# Designing a nanobody against a Spiroplasma putative NADH-flavin reductase

Our target is a putative NADH-flavin reductase from Spiroplasma: MKILHIGYQGKLGTRLSNELTNRKIETIKFEGDALNYQNLLTQAQGVDIIVSTVGANSVEDFETIAKNVIKIATDLNIRVLWSGGAATLIQKDGTRIADLDINTFPEELKGWIPAVYGHAKVLDLFKASPINWTFMSPALDFQDIEPIGDVKVMKTDEALYNSQNNSFASYISGAKALADELENPRYLNSRFTIVEEG

Our binder starts as this nanobody, numbered sequentially along its chain: QVQLVESGGALVQPGGSLRLSCAASGFTSSLYSSRWYRQAPGKEREWVAYIGLNNGGSSYEDSVKGRFTISRDDARNTVYLQMNSLKPEDTAVYYCAKYLGFDLPGGPESWGQGTQVTVSS

Computed backbone of the complex, before any changes:
Amino acid sequence: MKILHIGYQGKLGTRLSNELTNRKIETIKFEGDALNYQNLLTQAQGVDIIVSTVGANSVEDFETIAKNVIKIATDLNIRVLWSGGAATLIQKDGTRIADLDINTFPEELKGWIPAVYGHAKVLDLFKASPINWTFMSPALDFQDIEPIGDVKVMKTDEALYNSQNNSFASYISGAKALADELENPRYLNSRFTIVEEG
Amino acid sequence: QVQLVESGGALVQPGGSLRLSCAASGFTSSLYSSRWYRQAPGKEREWVAYIGLNNGGSSYEDSVKGRFTISRDDARNTVYLQMNSLKPEDTAVYYCAKYLGFDLPGGPESWGQGTQVTVSS
Repeated sequence: MKILHIGYQGKLGTRLSNELTNRKIETIKFEGDALNYQNLLTQAQGVDIIVSTVGANSVEDFETIAKNVIKIATDLNIRVLWSGGAATLIQKDGTRIADLDINTFPEELKGWIPAVYGHAKVLDLFKASPINWTFMSPALDFQDIEPIGDVKVMKTDEALYNSQNNSFASYISGAKALADELENPRYLNSRFTIVEEG
Repeated sequence: QVQLVESGGALVQPGGSLRLSCAASGFTSSLYSSRWYRQAPGKEREWVAYIGLNNGGSSYEDSVKGRFTISRDDARNTVYLQMNSLKPEDTAVYYCAKYLGFDLPGGPESWGQGTQVTVSS
């Protein structure tokens, strides 16, 4: 199994790269701009799986990267595992963060808009695509801190809550869940989510 | 810009108690989780306590479990850390942070001055 890892330099990407190295999984770290279709296509030659932990600065950039990946995966018969956002998960009150009016975001938090809505658009693109995709939505509160406990994984559109009534996961636990899915696929053509029990 | 102001730090004797407060301006939503961190001289900043989104519960670093309690009052946009049975190793500057999930800022450029807790006889 040979993996192309897009977005390896970010916080989650670093945790996944460490996990893959520790498991001795053969990985090509994608170099350059994932918006550049030809560069992505060249590096995708001969891989079995693309795993993405990309960030982007706009919804349009998330869309472009996802469309590039979908086209490459279609043409080369590559499986895609995408680390996305939690904004499309249904919270306990029945709402989704992705359904919030963009104008209701506090001014100091408008930098979150690309991740909130971009990953939601990517999920829609995957659902409409012919590829073999898997999408991880992390917990509603997903932070780069030490784990508080063991990670639980489930195929669902509903946010998961632990016994403390928290939808929390660490990046370390997210990276482990991604690596587990890469080694032993369980969530083909679906979205799974996570929570830490602590 | 969101501003976080910690208060309530003091000099206390071992076994004493303190209540820290973290007031935020510019936060208008209960979509935030909150954390307390601390940094002792010569040490890295460490996570202490977490309280989750939307009436979520709390979690604690092992060394403070049973002694510290995080709570919040969303109407006052304030988070508290009740510290009981204080020990000399709890001596540190305490910082708070507020996060909307998805890896959003609450990091070093957002830190206030913190509030000093000193536990000594």

All structures and binding effects here are computed, and none has been tested by experiment.

1. We begin with G56R in CDR2, which is expected to reduce affinity sharply. Gly56 only grazes the target's Gln164, Asn165 and Asn166, and with arginine there the model finds no reliable binding position. Perhaps this turn needs glycine's flexibility or small size. The starting sequence remains the working design.

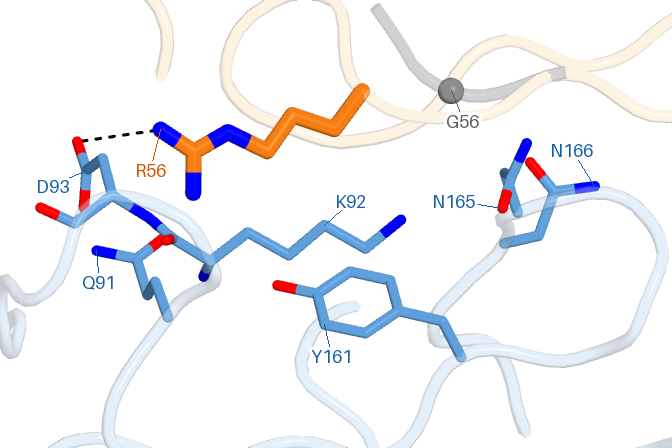
G56R near target Tyr161, Asn165 and Asn166, with the old side chain in gray, the new one in orange and target residues in blue. Here and below, any dashes link polar atoms that lie close in one sampled model; only those that persist from model to model count as bonds in the text.

2. Pairing S33V in CDR1 with P105D in CDR3 is predicted to destabilize the complex severely. Ser33 hydrogen-bonds to target Asp141, while Pro105 has no consistent partner. The variant cannot be placed with confidence. Valine lacks serine's hydroxyl, a plausible cause, but we cannot separate the replacements.

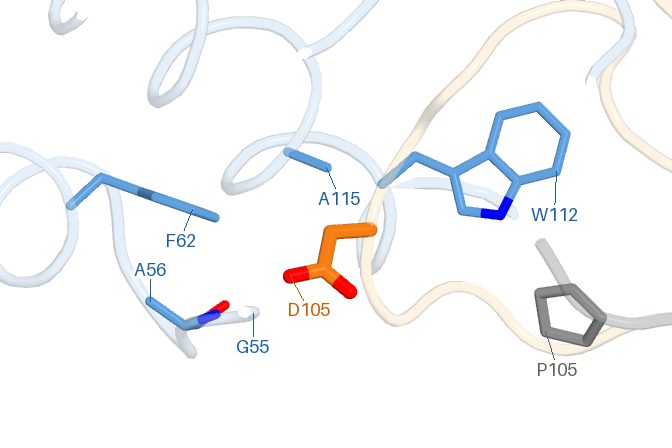
P105D, with the variant laid onto the earlier pose, near target Phe62, Trp112 and Ala115.

3. With T28S and S33D, both in CDR1, expected affinity falls steeply. Thr28 only brushes target Pro106, so suspicion falls on position 33, where a carboxylate would face the negative charge of target Asp141. That remains an inference, since no dependable complex emerges.

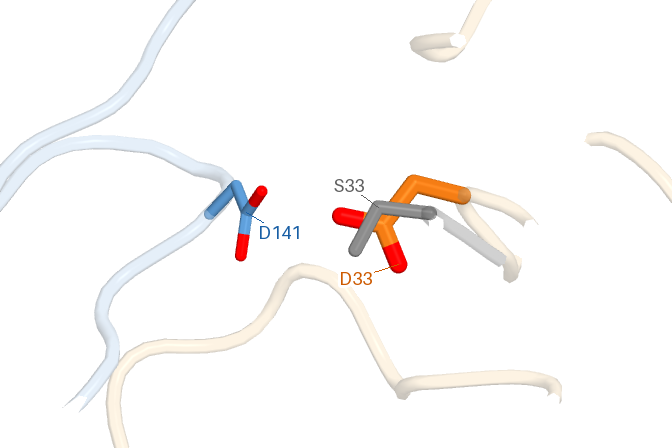
S33D beside target Asp141.

4. Back in CDR2, G56S with G57T is predicted to destabilize the complex greatly. The backbone of Gly57 hydrogen-bonds to target Gln164 and Asn166, whereas the variant has no convincing docked arrangement. Side chains on these glycines may disfavor the backbone shape that meets this target loop.

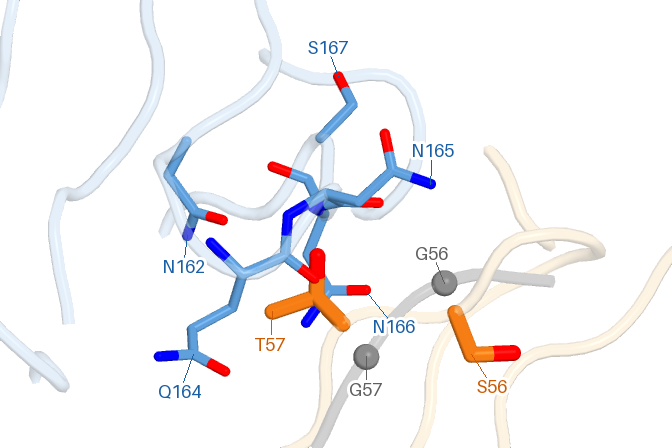
G56S and G57T, with the variant laid onto the earlier pose, near target Gln164, Asn165 and Asn166.

5. Now take Y32W in CDR1 with L104G in CDR3, a pair expected to enhance affinity. Position 32 has no lasting target contact before or after. Leu104 rested against target Trp112; Gly104 instead hydrogen-bonds through its backbone to target Tyr171, and binder Phe102 gains contacts with target Phe105 and Leu109. Glycine may let the loop settle better, though Trp32 could contribute indirectly. Both replacements enter the working design.

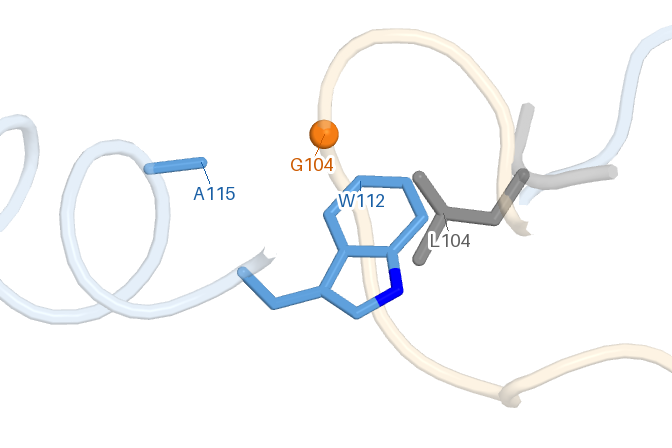
L104G, with the old binder laid onto the new pose, near target Trp112 and Ala115.

6. Combining R35E in CDR1 with Y50R in CDR2 is predicted to destabilize the complex. Arg35 lay against target Ile145, which glutamate hardly reaches. Arg50 keeps tyrosine's contact with target Phe168 but loses those with Asp141 and Asn166. Binder Trp47 and Phe102 also lose hydrophobic contacts, suggesting that the disturbance spreads.

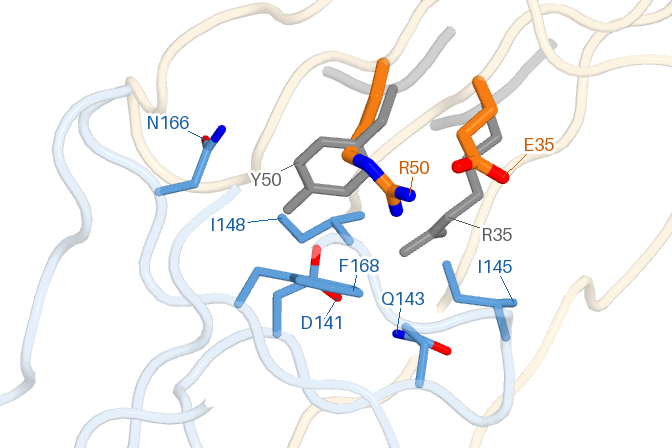
R35E and Y50R among target Asp141, Ile145, Ile148 and Phe168.

7. G104M and E109Q, both in CDR3, are expected to reduce affinity. Met104 keeps the backbone bond to target Tyr171 and adds contact with Trp112. However, binder position 109 loses its faint touch on target Lys11, and binder Trp47 leaves target Ile148. The local gain apparently does not pay for the changes elsewhere.

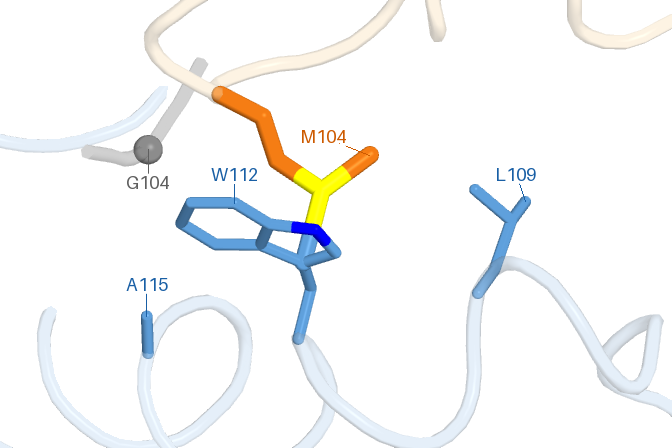
G104M near target Leu109, Trp112 and Ala115.

8. For L100Y alone, in CDR3, the prediction is a less stable complex. Tyrosine preserves the contact with target Leu109 and the backbone bond to Gln143, but trades Trp112 for Glu108. Meanwhile, binder Thr28 and Ser29 lose their hydrogen bonds to that glutamate. Leucine seems the better fit for this hydrophobic patch, and we keep it.

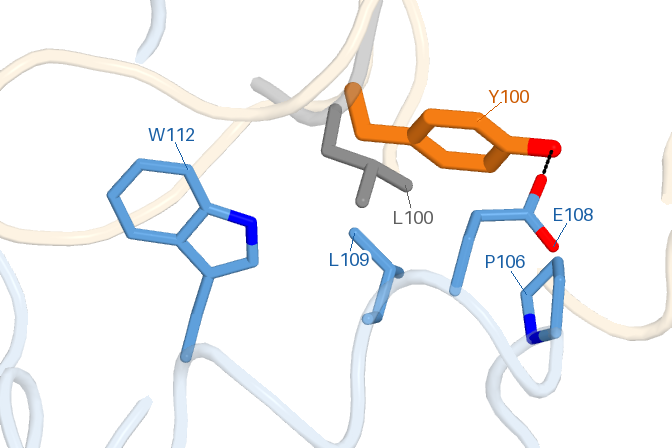
L100Y near target Pro106, Glu108, Leu109 and Trp112.

9. Y50F in CDR2 together with P105H in CDR3 is predicted to stabilize the complex. Without the hydroxyl, Phe50 gives up target Asp141 and Asn166 and lies against nonpolar Ile148 and Phe168. His105 keeps proline's contact with target Trp112 and adds Ala115. Binder Asp103 shifts to meet target Ile97 and bond backbone to backbone with Ala86. Either ring could account for the gain, and both join the working design.

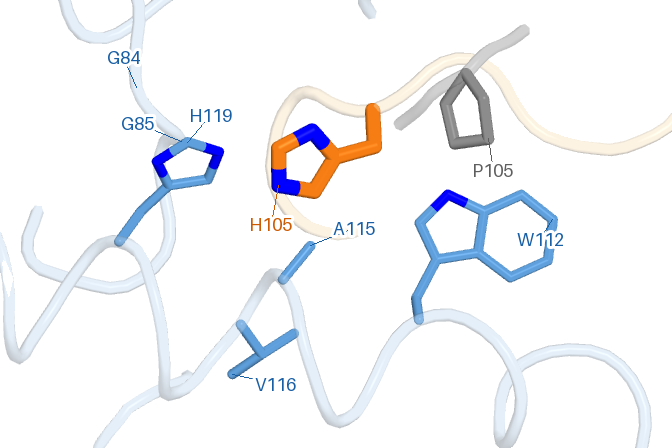
P105H, with the old binder laid onto the new pose, near target Trp112, Ala115, Val116 and His119.

10. In CDR3, D103S with G104A is expected to reduce affinity. Position 103 abandons target Ala86, Ile97 and Val116 for Trp112. Ala104 also meets Trp112, and its backbone bond moves from target Leu140 to Tyr171. New contacts form along the loop, but binder Phe102 loses target Phe105 and Leu109, which suggests a less favorable seating.

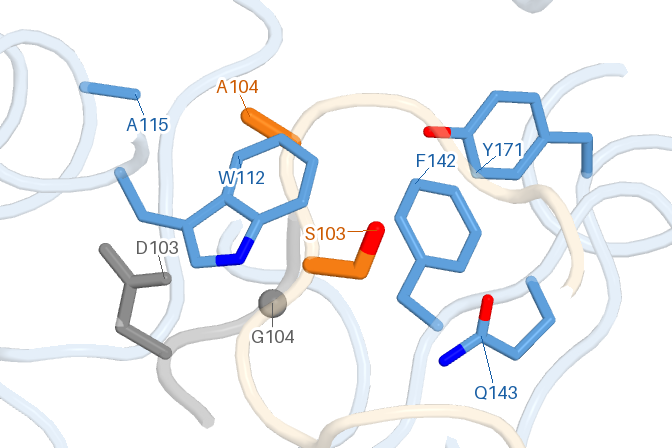
D103S and G104A, with the old binder laid onto the new pose, near target Trp112, Phe142 and Tyr171.

11. The single CDR2 replacement S58A is expected to enhance affinity. Serine and alanine both merely skim target Gln164 and Asn166. Farther away, binder Leu31 gains target Leu109, while binder Phe102 loses target Val116. These contacts do not clearly explain the result. We carry Ala58 into the working design.

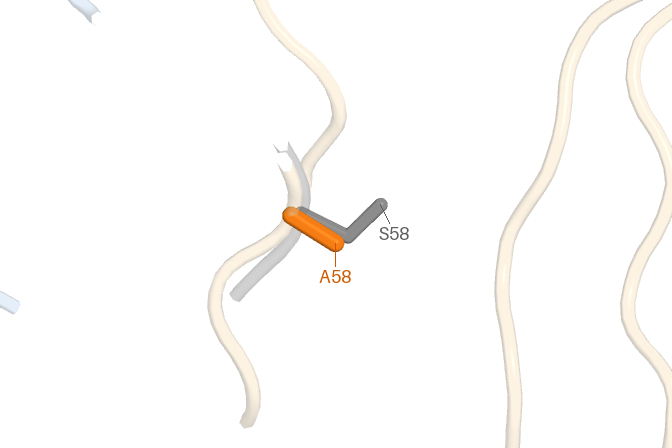
S58A, with no target residue close enough to draw.

12. On its own, G104E is predicted to destabilize the complex. Glycine's backbone bond to target Leu140 gives way to one with Tyr171. Despite some new contacts, binder Phe102 loses target Phe105, and binder Asp103 loses target Ala86 and Ala87. Here position 104 is isolated, and a side chain there appears to displace its neighbors.

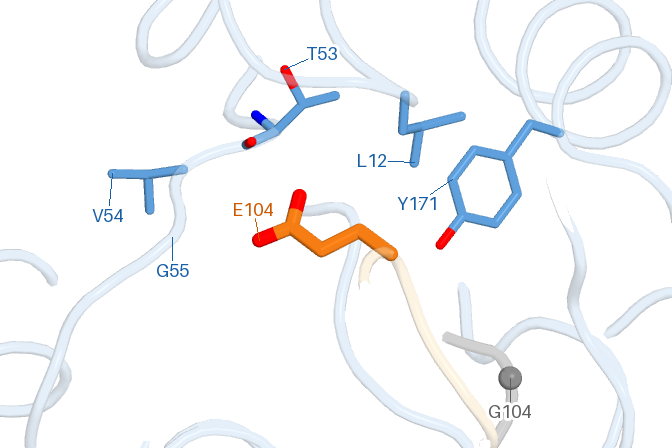
G104E, with the old binder laid onto the new pose, near target Leu12, Val54 and Tyr171.

13. R35A in CDR1 plus F102L in CDR3 brings a large predicted loss of affinity. Alanine forfeits arginine's contact with target Ile145, along with its salt bridge and hydrogen bond to Glu146. Binder Tyr37 lets go of that glutamate too. Leu102 still meets target Ile97, Phe105 and Leu109 but loses the backbone bond to Leu140. Removing arginine looks costlier, though both may matter.

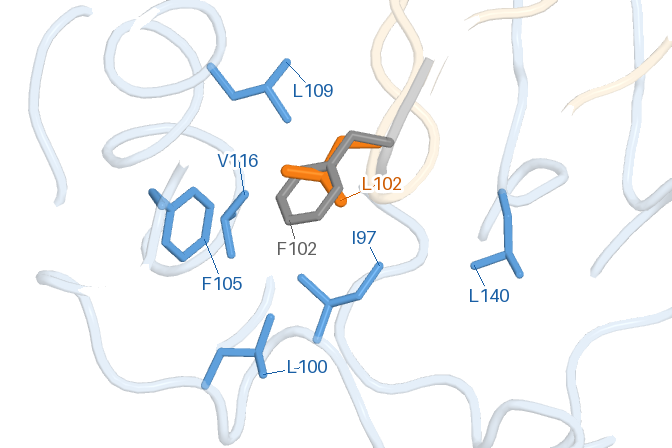
F102L among target Ile97, Phe105, Leu109 and Leu140.

14. H105G, in CDR3, is expected to reduce affinity. Histidine leans on target Trp112 and Ala115, whereas glycine makes only glancing contact with target Lys11 and Gln143. Binder Leu31 and Asp103 lose contacts as well, so the ring may help hold the binder in position.

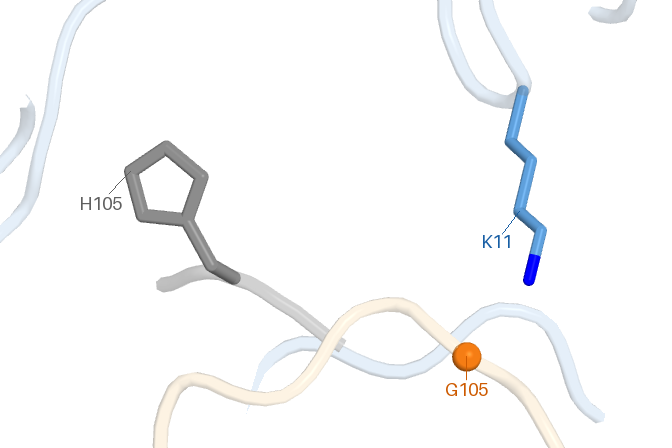
H105G, with the old binder laid onto the new pose, near target Lys11.

15. L31V in CDR1 with G104P in CDR3 is predicted to destabilize the complex strongly. Val31 still reaches target Leu109, but Pro104 exchanges the backbone bond with target Leu140 for one with Tyr171. Binder Tyr37, Phe102 and Asp103 all lose contacts. Proline's rigid backbone is the likelier cause, though valine may contribute. The working design is unchanged.

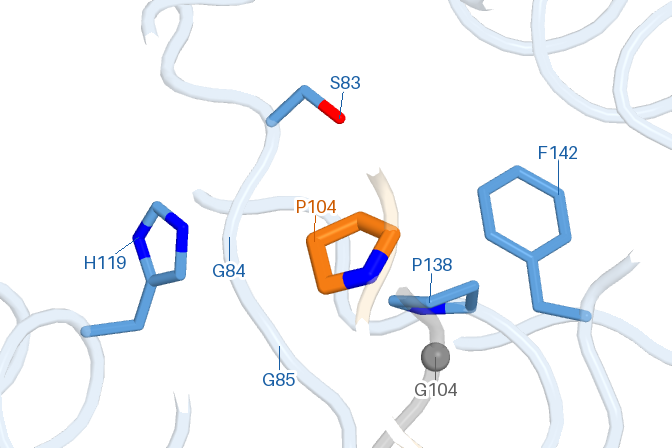
G104P, with the old binder laid onto the new pose, near target Gly84, His119, Pro138 and Phe142.

The best design overall is therefore variant 11, carrying Y32W, Y50F, S58A, L104G and P105H. It is predicted to bind far better than the start, with moderate confidence in the modeled interface.

Here is its sequence: QVQLVESGGALVQPGGSLRLSCAASGFTSSLWSSRWYRQAPGKEREWVAFIGLNNGGASYEDSVKGRFTISRDDARNTVYLQMNSLKPEDTAVYYCAKYLGFDGHGGPESWGQGTQVTVSS

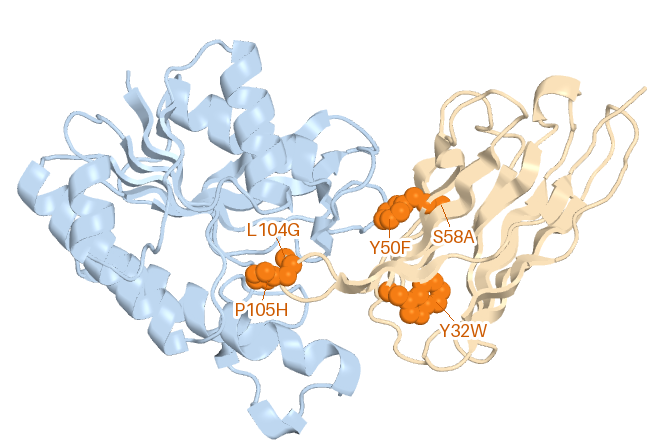
The final complex, with the target in pale blue, the binder in pale orange and side chains that differ from the start as orange spheres.

So what does this target want? In CDR3, the predictions favor hydrophobic Leu100 and Phe102 against the target's Ile97, Phe105, Leu109 and Trp112, with a histidine ring at 105 beside target Trp112 and Ala115. They favor Asp103 followed by glycine at 104, in a loop whose backbone bonds to target Ala86, Leu140, Phe142 and Gln143.

Outside CDR3, they favor a small hydroxyl at 33 for target Asp141, and Arg35 with Tyr37 for target Glu146. Aromatic Trp47 and Phe50 cover target Ile148, with Phe50 also reaching Phe168. Glycines at 56 and 57, then alanine at 58, suit the target loop around Gln164.

The predictions argue against arginine at 56, tyrosine at 100, glutamate at 104 and glycine at 105. Less directly, because the replacements came in pairs, they also discourage other side chains at 104 and the loss of Ser33 or Arg35.